The target was a DUF190 domain-containing protein from Hyphomicrobiales.

Target sequence: MTLPRESTLLRIFFGESDVTADGTPLYEAIVMKAREMRMAGATVLRGPMGFGRSSVLHTAKILRLSQDLPIVVEIIDAPEKVEELIPEITAMTQSCLITTEEVQVIRYGNGDA

Starting minibinder sequence: KRRIIMLFKGLTLDIDLDELLKDNSPESVEKFKEKIEDFIDRVIDKYKKEDEDFDPDDPDSPAVAKLLLYAAKAIIYVEAYAAAVGGLNPKKQ

In silico complex, binder last:
Amino acid sequence: MTLPRESTLLRIFFGESDVTADGTPLYEAIVMKAREMRMAGATVLRGPMGFGRSSVLHTAKILRLSQDLPIVVEIIDAPEKVEELIPEITAMTQSCLITTEEVQVIRYGNGDA
Amino acid sequence: KRRIIMLFKGLTLDIDLDELLKDNSPESVEKFKEKIEDFIDRVIDKYKKEDEDFDPDDPDSPAVAKLLLYAAKAIIYVEAYAAAVGGLNPKKQ
């Protein structure tokens, strides 16, 4: 698995209770799809709670209504592979937030990679 | 490429933030925030048409809470990126 120096960081935000049409937990479906497409890896983050103690929208008072804790799946890979994955993700669910950004990959490990 | 994609109720917002590299002014940032706010309105309208029991003013609505949470994250992301771009190109004069 090669990972270019100039890669894309993909973040996918969704609820921990979200499922695909056939009932598979969305976080599992995303990881399985990433593996199927030979993505470099995926990290699943589960926030305990409430970041952001702030009301950021003009009409929103408080985000204390968060009853479904967000999950974030982070994937770093080549830009073209990320672009191929995005439509697969949006086909799986009715609601999510996706962000992408450019990152530089700094090699780690024993230098064999 | 720096993108935000929001998906709700079959509606998609897909915005490219690379323009902030060229123009990170408050006016530019406001345009992106307005796109997100307009998307919120469109999603709410669709829920009102399709879900007879939907109440956009119910603070306990799971749909409203999720929509506002993701919109807040998207807006914060736009603002943070605009600030980061300003840091990468400090005033030269």

All structures and outcomes described here were predicted by computation, and none was measured.

When K66A/A74L/Y77H was put into the binder's third helix, predicted affinity fell sharply. Lys66 had formed a salt bridge with target Asp18, Ala74 had grazed target Leu97, and Tyr77 had hydrogen-bonded to target Glu101 and the Thr100 backbone. The candidate could not be placed reliably on the target, so neither lost bonds nor crowding could be singled out as the cause.

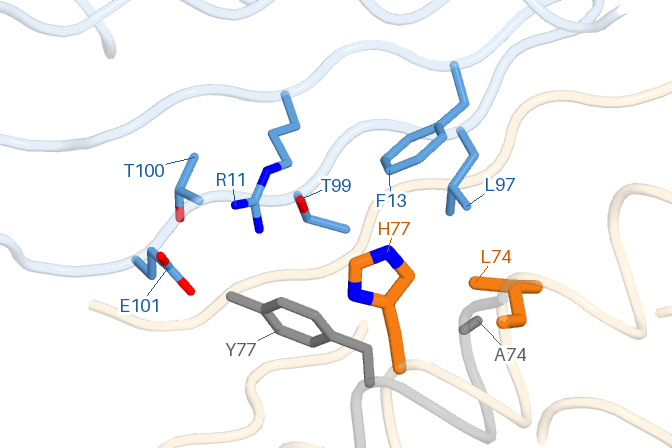
Y77H and A74L near target Leu97, Thr100 and Glu101, with old side chains gray, new ones orange and target residues blue. Each close-up shows one of several predicted models, with close polar atoms joined by dashes; the text counts only contacts that most of the models share.

Y70F, in the same helix, was expected to leave binding much as in the starting design. Removing the hydroxyl cost a hydrogen bond to the backbone of target Gly15, but the ring stayed against target Phe14, Cys96 and Leu97 and also reached Phe13. This nonpolar patch appeared to accept either ring.

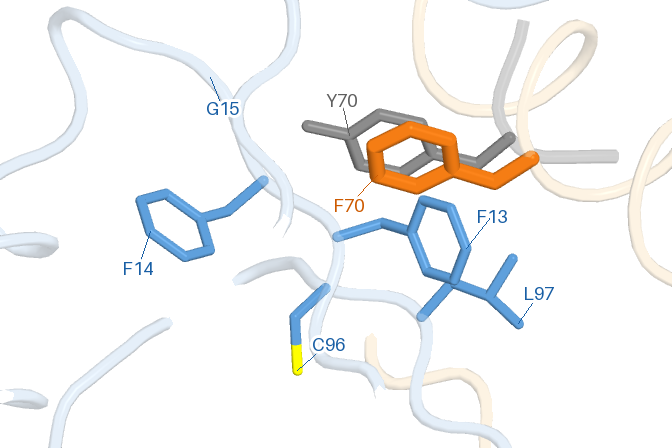
Y70F beside target Phe13, Phe14, Gly15, Cys96 and Leu97.

The model suggested that L7Q/E37R/Y77F left affinity about where it was. In the binder's strand, Gln7 traded some of leucine's packing for hydrogen bonds to the backbone of target Thr90 and Thr93. Phe77 lost tyrosine's hydrogen bonds but lay against target Thr99 and Glu101, while position 37, in the second helix, made no lasting contact either way. Gains and losses may have cancelled.

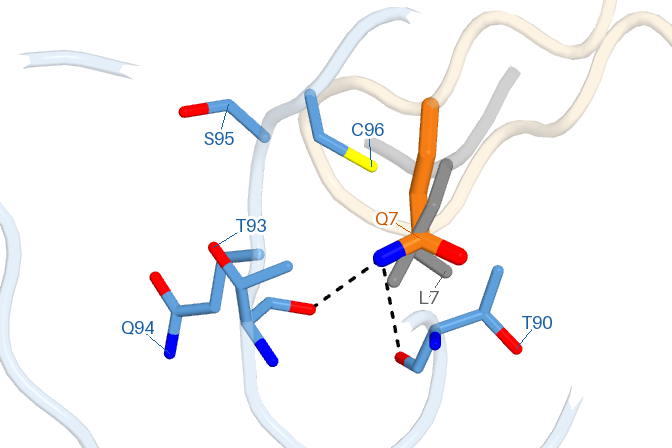
L7Q with target Thr90, Thr93, Gln94 and Cys96.

With R3N alone in the binder's strand, predicted affinity dropped steeply. Asn3 kept the backbone hydrogen bonds to target Thr100 but, being short and neutral, could not replace arginine's salt bridge to target Glu83. Binder Ile5 also lost its contact with target Ile86 and Ile98. Backbone pairing seemed insufficient here without the support of the arginine side chain.

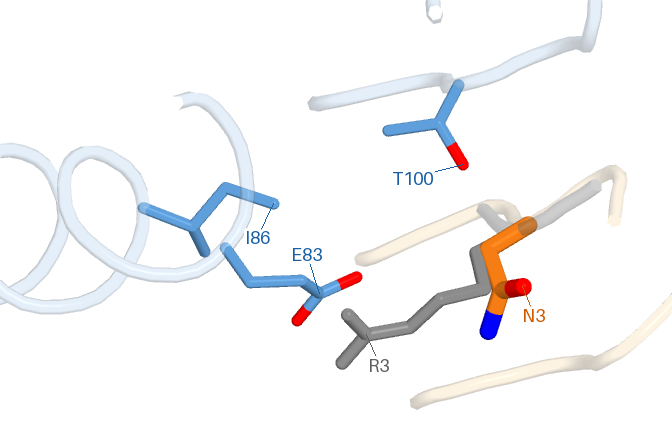
R3N with target Glu83, Ile86 and Thr100.

A72D, in the third helix, was expected to make little difference to binding. Alanine had rested on target Val56, whereas aspartate only skimmed target Gly52, Ser54 and Ser55. The site was probably open enough to keep a carboxylate hydrated.

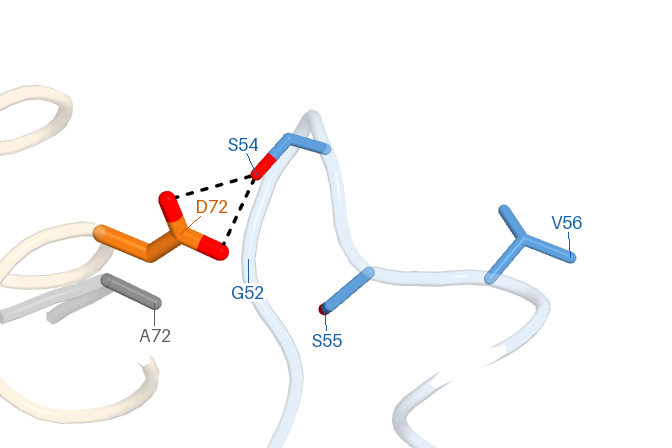
A72D near target Gly52, Ser54, Ser55 and Val56.

The model put affinity after I4V at about its previous level. Both isoleucine and valine at this strand position only brushed target Leu97, Ile98 and Thr99. Both are β-branched and suit a strand, so the shorter side chain presumably had little to lose.

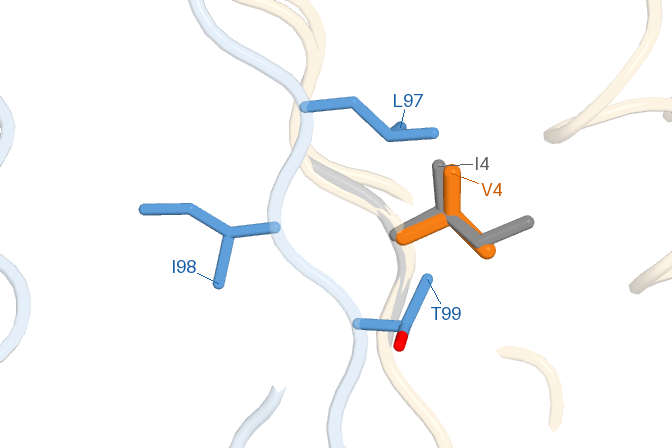
I4V alongside target Leu97, Ile98 and Thr99.

When R3N/I4L/L7I went into the strand, predicted affinity fell far below that of the starting design. No dependable bound arrangement emerged. Removing the Arg3 salt bridge to target Glu83 could have sufficed, given the result of R3N alone. Any effect of reshaping the lightly engaged Ile4, or Leu7 against target Thr90, Thr93, Gln94 and Cys96, remained hidden.

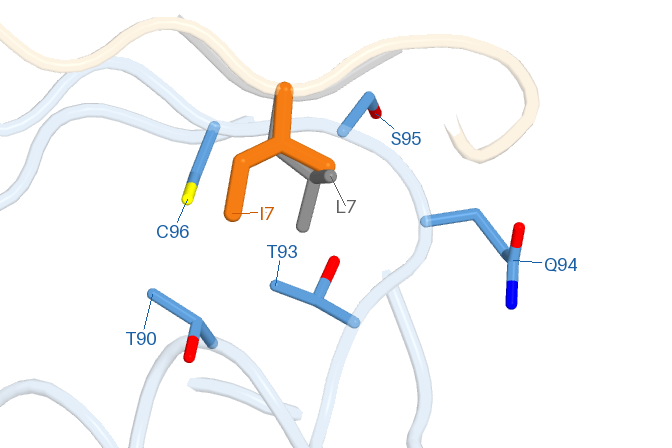
L7I with target Thr90, Thr93, Gln94 and Cys96.

D60I, in a binder loop, was expected to leave binding essentially unchanged. Isoleucine settled against target Leu65, which aspartate had scarcely reached, but a nonpolar contact made from a loop may have been too mobile or exposed to matter. The starting sequence remained the best design so far.

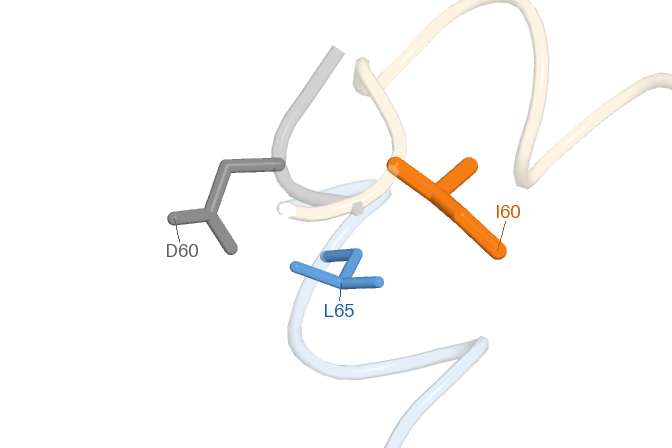
D60I beside target Leu65.

The model suggested that R2N/L69F/Y70F left affinity higher than before, and this candidate became the best design so far. In the third helix, Phe69 reached target Pro70, where leucine had found no steady partner; aromatic rings often stack well on proline. Phe70 again exchanged its bond to target Gly15 for contact with Phe13. Asn2, just before the strand, gave up arginine's salt bridge to target Glu101 but stayed against that residue.

The strand's contacts also shifted: binder Met6 met target Leu97 and binder Phe8 paired with the target's Gln94 backbone, while binder Ile5 and Leu7 lost some packing. Since Y70F alone had been neutral, Phe69 was a plausible source of the gain, although its effect was not isolated.

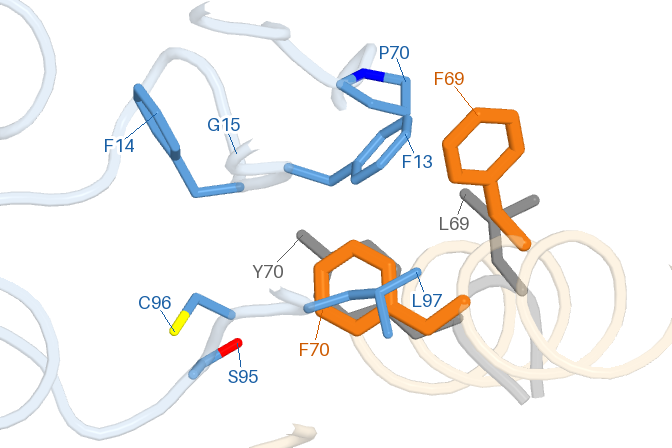
Y70F and L69F with target Phe13, Phe14, Pro70 and Leu97.

When I76E was added to the third helix, predicted affinity rose again, and the mutation was carried forward with the previous three. Ile76 had touched target Val56 at the start but no longer had a stable partner, and glutamate found none either. Binder Phe70 gained contact with target Ser95, yet the contacts offered no direct explanation for the improvement.

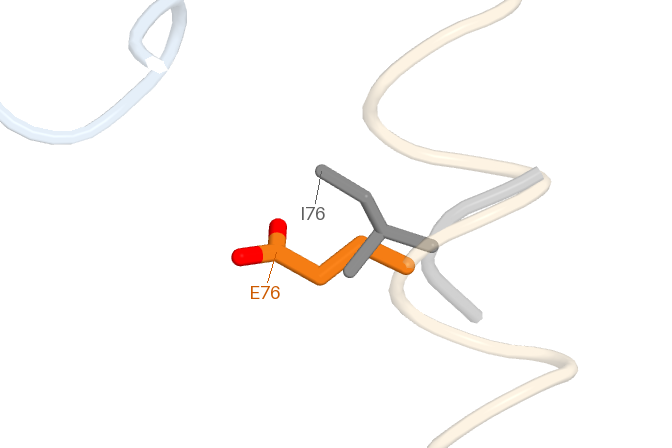
I76E, with the old binder laid onto the new pose and no target residue near enough to draw.

A84K, farther along that helix, was expected to leave binding level with the best design so far, and was not kept. Alanine had no lasting contact, and lysine only grazed target Glu101 and Glu102. Opposite charges in loose proximity apparently added little without a salt bridge.

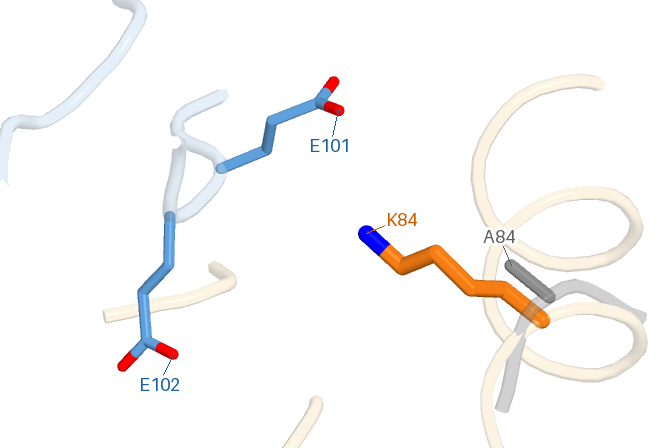
A84K near target Glu101 and Glu102.

The model indicated that R3Y/D60E/K73N left affinity lower than before. Tyr3 hydrogen-bonded to target Glu83 and lay against Ile86 and Thr100, but the salt bridge was gone. Loop residue Asp60 had by then paired with target Arg64, a link that Glu60 lost. In the third helix, Asn73 met target Phe13 more closely than lysine had. The lost ion pairs may have outweighed the added packing.

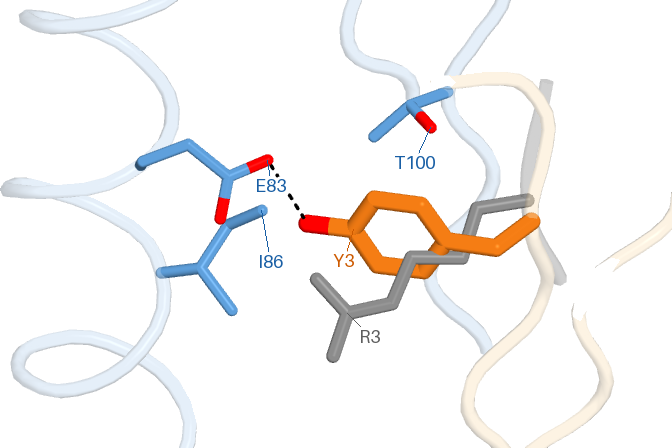
R3Y with target Glu83, Ile86 and Thr100.

With K66R in the third helix, predicted affinity fell. Arginine preserved lysine's salt bridge to target Asp18 and hydrogen bond to target Ser95, and even added a bridge to target Asp68. The contacts therefore did not account for the decline.

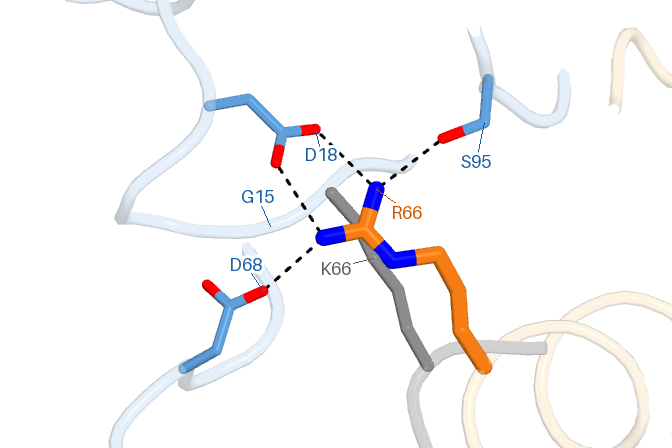
K66R among target Gly15, Asp18, Asp68 and Ser95.

P59E/F69M/K73P was expected to weaken binding. In the best design so far, Phe69 nestled among target Phe51, Leu63 and Pro70, whereas methionine retained only Pro70. Pro73 kept only a faint contact with target Leu97 and, lacking an amide hydrogen, may have strained the helix. In the loop, Glu59 just reached target Leu65, where proline had no partner. Either the lost ring or the new proline could have been responsible.

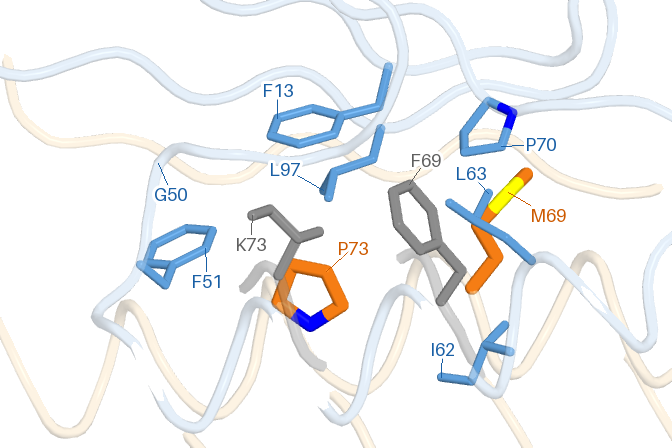
F69M and K73P with target Phe13, Phe51, Leu63, Pro70 and Leu97.

The model suggested that L7K lowered affinity. Like glutamine earlier, lysine hydrogen-bonded to the backbone of target Thr90 and Thr93 and kept the strand paired with Cys96. However, leucine's packing against Thr90 and Cys96 disappeared, as did that of binder Phe70 against target Ser95. Since glutamine had been tolerated, the cost may have come from partly burying a charge.

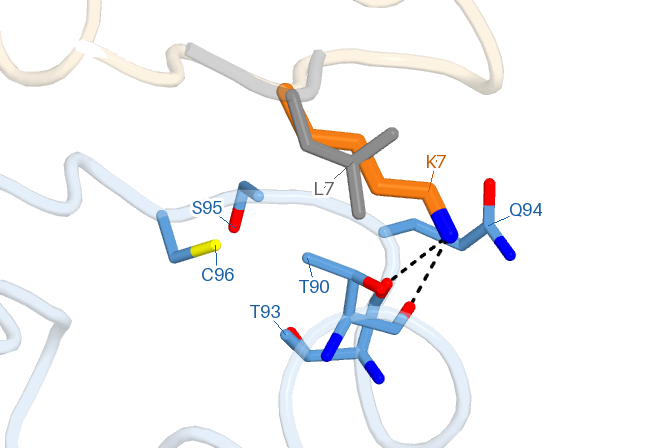
L7K with target Thr90, Thr93, Gln94 and Cys96.

When L7N/D57S/A74L was introduced, predicted affinity fell sharply. The polar Asn7 kept its backbone bond to target Cys96 but packed only against Thr90, and loop position 57 stayed out of contact. Leu74 pressed on target Leu97, which alanine had merely brushed, while binder Met6 and Phe70 lost contact with target Leu97 and Ser95, respectively. Poorer filling at position 7 and crowding at 74 may both have contributed.

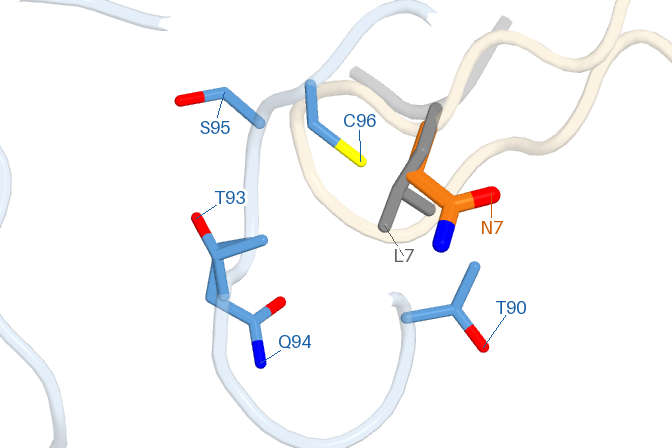
L7N with target Thr90, Thr93, Gln94 and Cys96.

N2Y/D18L/A74V was expected to reduce binding. Tyr2 lay against target Glu101 and Glu102 but lost asparagine's hydrogen bond to the Glu102 backbone. Replacing the binder's own Asp18, in the first helix, removed a likely repulsion from target Glu102 without adding a contact. Val74 leaned on target Leu97 more than alanine had, and binder Phe70 again lost target Ser95. No single mutation could be blamed.

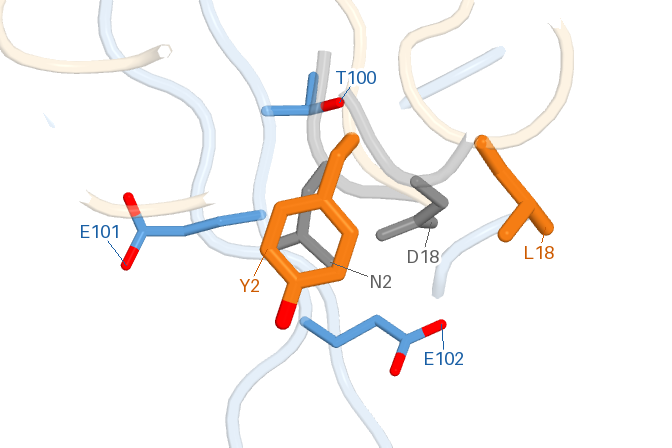
N2Y and D18L near target Thr100, Glu101 and Glu102.

The best design overall carried R2N/L69F/Y70F/I76E. It was predicted to bind far better than the starting design, with a confidently modelled interface.

Final sequence: KNRIIMLFKGLTLDIDLDELLKDNSPESVEKFKEKIEDFIDRVIDKYKKEDEDFDPDDPDSPAVAKLLFFAAKAIEYVEAYAAAVGGLNPKKQ

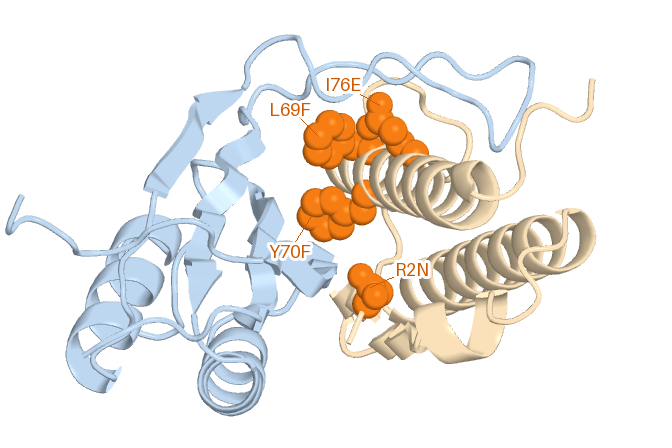
The whole final complex, with the target pale blue, the binder pale orange and the side chains that differ from the start as orange spheres.

The predictions favored a binder strand paired with the target backbone from Gln94 to Thr100. Its clearest requirement was arginine at position 3, bridging to target Glu83. Position 7 suited an uncharged side chain, with leucine retained and glutamine tolerated in combination. Along the third helix, the favored design placed aromatic rings at position 69 against target Phe51, Leu63 and Pro70, at 70 against target Phe13, Phe14 and Leu97, and at 77 over target Thr99 and Glu101. Lysine was preferred to arginine at 66, opposite target Asp18, and glutamate to isoleucine at 76, despite having no direct partner.

The predictions argued against removing the charge at binder position 3 or putting lysine at 7. Larger side chains at 74, replacements for Lys73 and methionine at 69 also looked risky, although these appeared only alongside other mutations. Added contacts at positions 60 and 84 brought no predicted benefit.